# Fitting a minibinder to the loops of GldH

The surface we are looking at is made mostly of loops, with a few strand residues alongside, and it mixes charged, polar and aromatic side chains. It belongs to the gliding motility lipoprotein GldH from a Saprospiraceae bacterium, and a 93-residue minibinder covers it.

Here is the target: MRGIPSALLYLLPLTILSSCLADHFYAETAEIVDQSWQYVDTLEYSFDIQDTTTRYDIGLTIKHSDEYAFQNLYVKIFTVFPDGKNLAQTLPIDFADHTGKWYGVCSGDICTLEVILQENAIFNQMGMHHFKIAQFMRVDPVIGIESIGLFLDQKD

And here is the starting binder: MSVREKLEELVNADVPESVVEFEYSEEVAKEIIDFLKELAEKYGAEVEFNEALEELGVKGARIALVKVNGFKLSLWKVYDGDDAYLYLRLAKK

Folding the sequences together gives this model.
């Protein structure tokens, strides 16, 4: 009873939050200032791969305004491998069905959309990998994207 | 059913969200936009417009938005090959 019981109770909520965040092998979120994504604003992520046999699902968690003006978002994704080689891909991401209904889950003015980019990916090089994401719309800046998170989920 | 009658049915529906489809024409788009302007004026609100240019390469764009009386009306122009469609979506709080 000489401890601080209130401090112990305070720690329990924090550990629960930490546990929820630790469900991914990798997860990092890039914020887009004022929901104003300029063409030159490249989002950057890095992760270290030490097992070339593990399979991962690679995905994005996108938070966007419920007033986003387009049915889709084009992005360009750059991957820089540990050996310094590069890969660039252009991808369409559908935010809404053809009637304008958001696929994501909306709360207040923000919708959260999860997108799987690739299932069962294997990284064949050990070391640091860099992902970079740029908006590839024909409008600059594109308005209404709050954040983009990259996650890797290890497959069993 | 006329365009106006479909619009009135939409706004009077007792559901949390609803949508109506139209084939695109400048005439139909004008009728819908005029209806949205009338509704916005009734509640002292404004219609927000956005350009739906094909050269932007998007699959669809919300060309008009109005928020009134606890609901939101969004007019989408959606492309399907050489054709275009209009969807007026209502969402209630």
């Amino acid at each position: 009873m000489r401890g601080i019981p209130s401090a112990l109770l305070y720690l329990l909520p924090l550990t629960i939050l930490s546990s929820c965040l630790a469900d991914h092998f990798y997860a990092e979120t890039a914020e887009i200032v004022d929901q104003s994504w300029q063409y030159v604003d490249t989002l950057e992520y890095s992760f270290d791969i030490q097992d070339t046999t593990t399979r991962y699902d690679i995905g994005l968690t996108i938070k966007h305004s419920d007033e986003y003006a387009f049915q889709n978002l084009y992005v360009k994704i750059f991957t820089v491998f540990p050996d310094g080689k590069n890969l660039a891909q252009t991808l369409p991401i559908d935010f809404a069905d053809h009637t304008g209904k958001w696929y994501g889950v909306c709360s207040g003015d923000i919708c959260t959309l999860e997108v799987i980019l690739q299932e069962n990916a294997i990284f064949n090089q050990m070391g640091m990998h860099h992902f970079k994401i740029a908006q590839f719309m024909r409008v600059d800046p594109v308005i209404g994207i709050e954040s983009i998170g990259l996650f890797l989920d290890q497959k069993d | 059913m006329s365009v106006r009658e479909k619009l009135e049915e939409l706004v009077n529906a007792d559901v949390p969200e609803s949508v109506v489809e139209f084939e695109y024409s400048e005439e139909v788009a004008k009728e819908i936009i005029d209806f949205l302007k009338e509704l916005a004026e009734k509640y002292g609100a404004e219609v927000e417009f956005n350009e739906a240019l094909e050269e932007l390469g998007v699959k669809g764009a919300r060309i008009a938005l109005v928020k009134v009386n606890g609901f939101k009306l969004s007019l989408w122009k959606v492309y399907d090959g050489d054709d275009a469609y209009l969807y007026l979506r209502l969402a209630k709080k």

All the structures, and every rise or fall in binding, come from computation and have not been checked by experiment. Each step edits the best binder so far, which we call the reference.

## Step 1

We begin with E to P at position 55 and L to F at position 65, and computed binding goes up. In a binder loop, P55 gives up a backbone hydrogen bond to target R138. On the third strand, F65 rests against target E67 as leucine did, perhaps offering a broader face, and binder K72 gains a salt bridge to that glutamate. We cannot divide the credit, and both edits enter the reference.

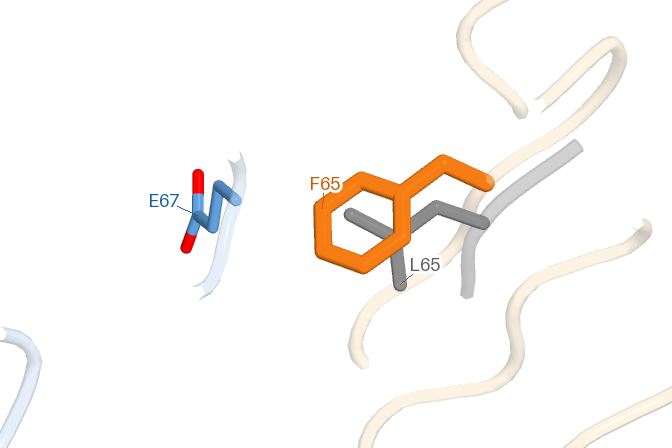
L to F at position 65 beside target E67, with the old side chain gray, the new one orange and the target residue blue. In every panel, a dashed line is a polar contact in that particular model; the text follows the consensus of the predictions, so the two can differ.

## Step 2

Next come L to K at position 56, K to L at position 59 and A to V at position 61. The modelled interaction gets much weaker. In the reference, these loop residues touch target R138, Q71 and N72, and F70, respectively, and K59 also hydrogen-bonds to the backbone of target A96. A leucine side chain cannot do that, but the variant has no reliable placement, so the cause stays uncertain.

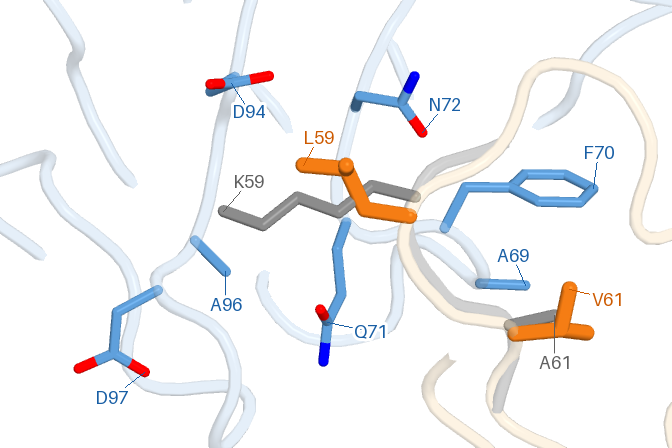
K to L at position 59 and A to V at position 61, near target F70, Q71, N72 and A96.

## Step 3

Combining E to Q at position 17, N to R at position 50 and K to F at position 67 is predicted to diminish binding sharply. Binder E17 and K67 lose the charges that paired with target K101 and E67, while a long arginine arrives where N50 only grazed target A69 and F70. Lost attraction and crowding are both plausible, with no trustworthy structure to decide between them.

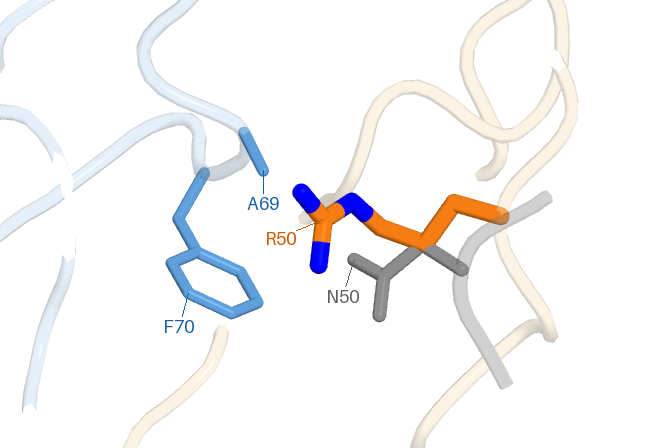
N to R at position 50, beside target A69 and F70.

## Step 4

Now take K to E at position 6, D to N at position 14 and V to S at position 78. This set is expected to enhance affinity. Positions 6 and 14 make no lasting target contact, before or after. On the fourth strand, S78 keeps valine's contact with target H98 and adds hydrogen bonds to its backbone and to target Q71. Binder Y79 and K59 also gain bonds, to target H98 and Y103. A small hydroxyl among polar partners seems the likeliest explanation, though it is not isolated. All three edits carry forward.

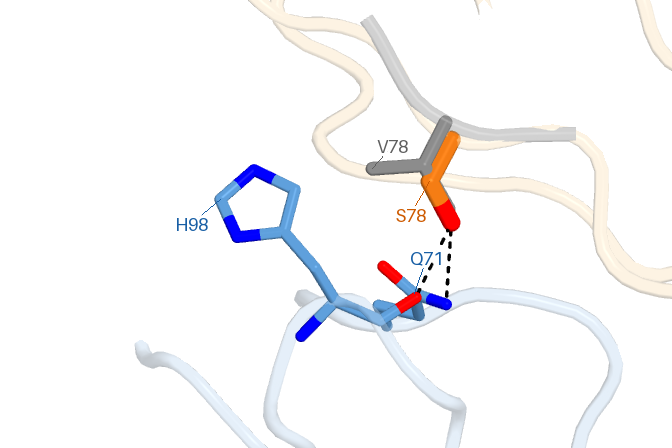
V to S at position 78, with target Q71 and H98.

## Step 5

With V to Y at position 19, R to M at position 62 and W to L at position 76, computed binding goes down steeply. Binder W76 lay across target A69, F70, Q71, G100 and W102, whereas leucine reaches only target T99, as does Y19. M62 keeps its backbone pairing with target A69 and meets G100 and W102, but loses the hydrogen bond to target E67. The new contacts apparently cannot replace the old.

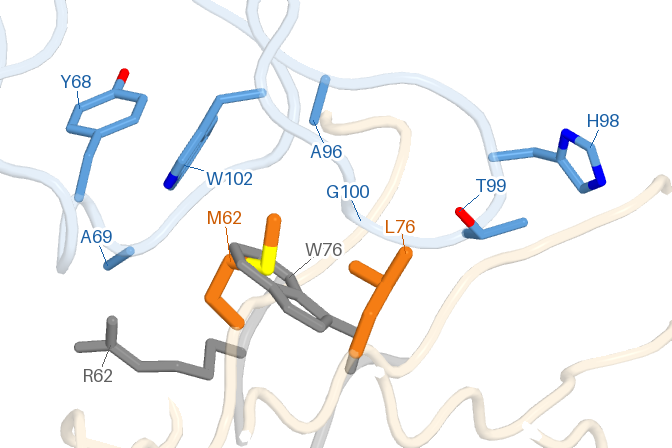
W to L at position 76 and R to M at position 62, among target A69, T99, G100 and W102.

## Step 6

Here we have L to A at position 53, R to G at position 62, S to N at position 78 and Y to R at position 87. Together they are predicted to be severely damaging. Binder L53 had no steady partner, but R62 lay against target E67 and A69, and S78 and Y87 both met target H98. The edits may loosen two target loops at once, though the complex is too uncertain to show it.

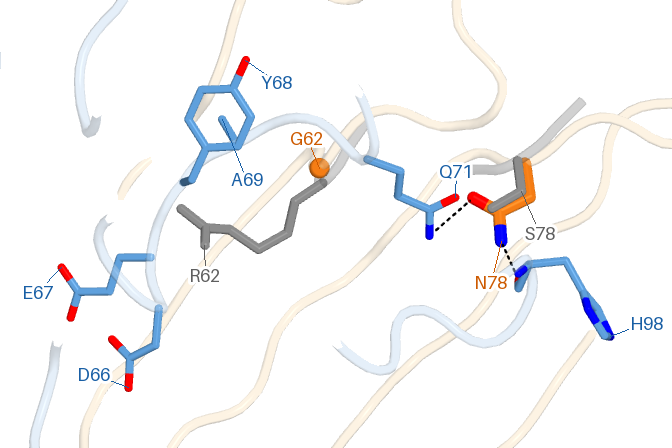
R to G at position 62 and S to N at position 78, near target E67, A69, Q71 and H98.

## Step 7

What about V to L at position 19, W to F at position 76 and S to T at position 78? The modelled interaction gets far weaker, and no dependable arrangement emerges. Each swap preserves chemical character, but phenylalanine offers less surface than tryptophan, and threonine adds a methyl where serine met target Q71 and H98. Exact shape may matter along this strand.

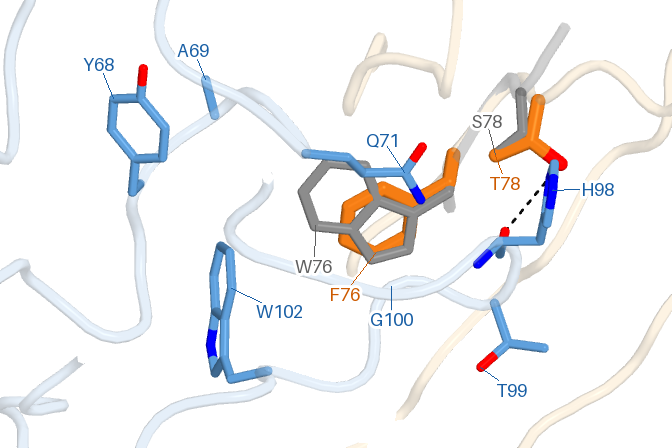
W to F at position 76 and S to T at position 78, with target A69, Q71, H98 and G100.

## Step 8

Making N to V at position 50, K to T at position 59 and W to N at position 76 is expected to reduce affinity greatly. T59 still holds target N72, but loses lysine's salt bridge to target D94 and its bonds to A96 and Y103. N76 trades broad packing for a hydrogen bond to target Q71. Fresh contacts, including V50 against target A69, seem too little to compensate.

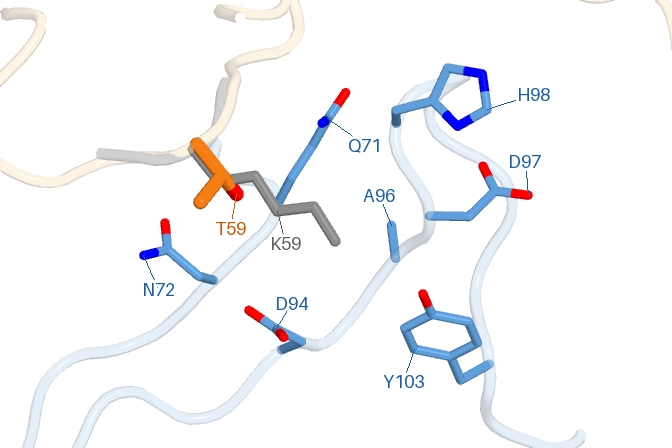
K to T at position 59, amid target N72, D94, A96 and Y103.

## Step 9

We pair A to P at position 61 with K to Q at position 93, and computed binding goes down heavily. Proline touches target F70 as alanine did, but neighbouring G60 loses its backbone bond to target Q71, and K59 lets go of target D97 and Y103. Q93 drops a salt bridge to target D66. Either the altered loop or the missing charge could be responsible, and the reference remains that of step 4.

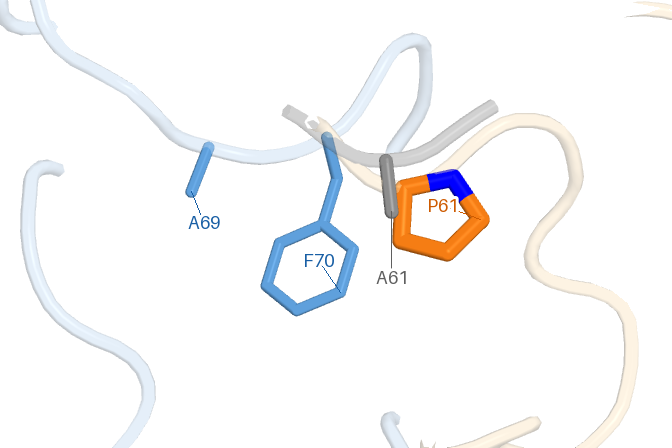
A to P at position 61, next to target A69 and F70.

## Step 10

A to P at position 61 returns, with E to P at position 23, L to F at position 56 and V to L at position 66. This combination is predicted to boost binding and becomes the reference. P61 and F56 keep the existing contacts with target F70 and R138, while P23 and L66 have no steady target partner. Binder V58 gains contact with target Y74, and Y87 bonds to target H98. K59 gains a backbone pairing with target Q71, while releasing A96, D97 and Y103.

So proline can be accommodated at position 61. That points toward the loss of K93 in step 9, although the accompanying edits here could be offsetting a cost.

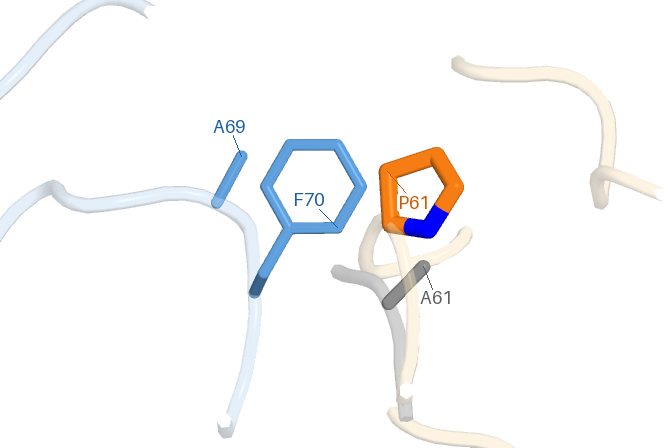
A to P at position 61, shown with target A69 and F70.

## Step 11

After V to A at position 58, F to L at position 65 and W to I at position 76, the modelled interaction gets much weaker. L65 still meets target E67, but A58 loses target F70, Y74 and M137, and I76 merely brushes the surface. The binder shifts, plausibly because the smaller side chains no longer seat it.

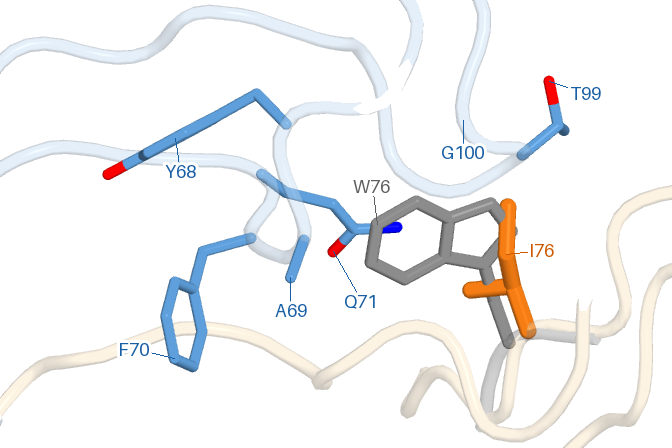
W to I at position 76, facing target A69, F70, Q71 and G100.

## Step 12

Consider V to K at position 19, K to R at position 72, S to D at position 78 and R to P at position 89. The set is predicted to be highly damaging, with no credible binding geometry. In the reference, binder K72 bridges target D66, E67 and D109, and R89 hydrogen-bonds to target T99. Arginine at 72 preserves the charge, but proline may distort the fifth strand, and aspartate may be a poor substitute for serine's hydrogen-bond donor.

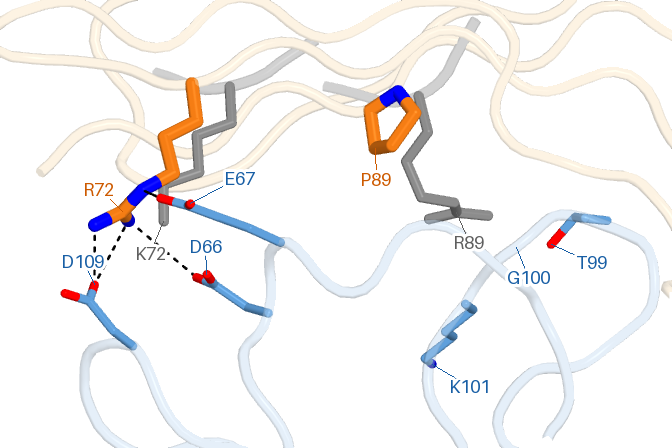
K to R at position 72 and R to P at position 89, with target D66, E67, T99 and D109.

## Step 13

R to K at position 89 and K to A at position 93 are expected to reduce affinity substantially. K89 bonds to the backbone of target G100 but loses arginine's hold on target T99 and K101. Binder E17 loses its salt bridge to that lysine, and position 93 loses its bridge to target D109. Arginine's branched tip may matter beyond its charge, though removing K93 is again a suspect.

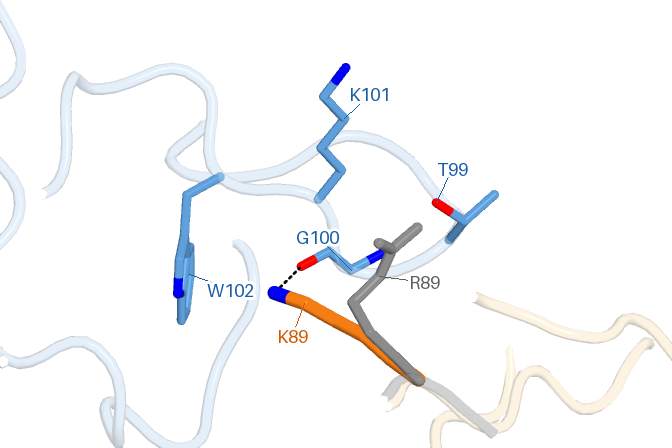
R to K at position 89, along target T99, G100, K101 and W102.

## Step 14

Now we have F to S at position 56, V to P at position 58, P to A at position 61 and W to R at position 76. Computed binding goes down sharply. Binder V58, P61 and W76 all touched target F70, so its nonpolar surroundings are probably disrupted, although the variant cannot be placed with confidence.

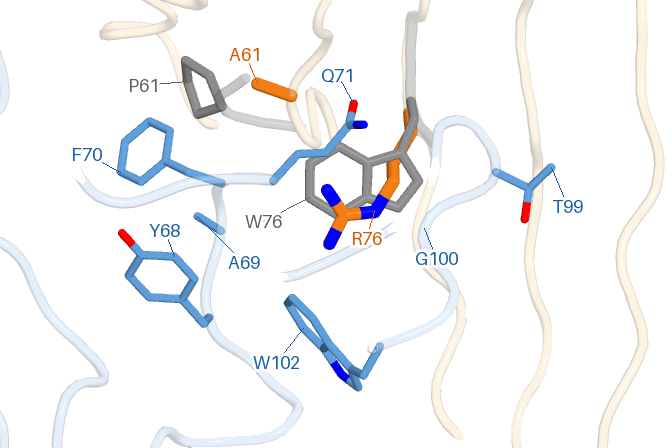
W to R at position 76 and P to A at position 61, around target A69, F70 and Q71.

## Step 15

V to P at position 58 and W to R at position 76 join S to I at position 78 and A to Y at position 91. They are predicted to diminish binding drastically, and the placement is again unresolved. Besides the changes around target F70, isoleucine removes the hydroxyl beside target H98. Binder A91 had no stable contact, so its part is unclear.

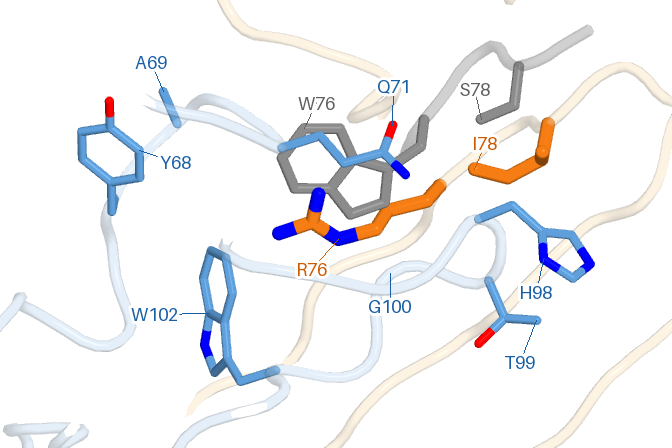
W to R at position 76 and S to I at position 78, near target Q71, H98 and G100.

## What the predictions favor

The best design is the reference from step 10, which carries the edits of steps 1, 4 and 10 and is predicted to bind far better than the start.

Its sequence is: MSVREELEELVNANVPESVVEFPYSEEVAKEIIDFLKELAEKYGAEVEFNEALEPFGVKGPRIAFLKVNGFKLSLWKSYDGDDAYLYLRLAKK

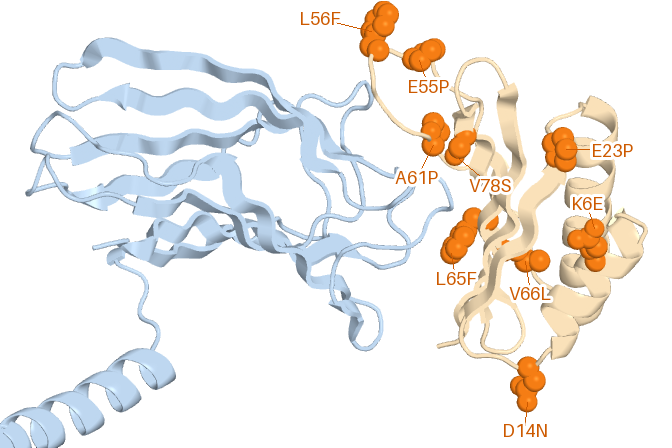
The final complex, with the target pale blue, the binder pale orange and side chains that differ from the start as orange spheres.

Because the edits come in groups, preferences at single positions are inferences. At the centre, the predictions favor a broad tryptophan at binder position 76, with nonpolar V58 and P61 helping to enclose target F70. Phenylalanines fit at 56 and 65, and the backbones of K59 and R62 pair with target Q71 and A69.

Toward target H98 and T99, they favor a small hydroxyl at 78, tyrosine at 87 and arginine at 89. Elsewhere they favor complementary charges: binder lysines at 59, 67, 72 and 93 facing the target's acidic residues, and E17 facing target K101.

The predictions argue most consistently against replacing W76, even with another aromatic. They also disfavor the combinations that shorten K59, replace R62 or V58, enlarge S78, or strip the charge from K67 or K93.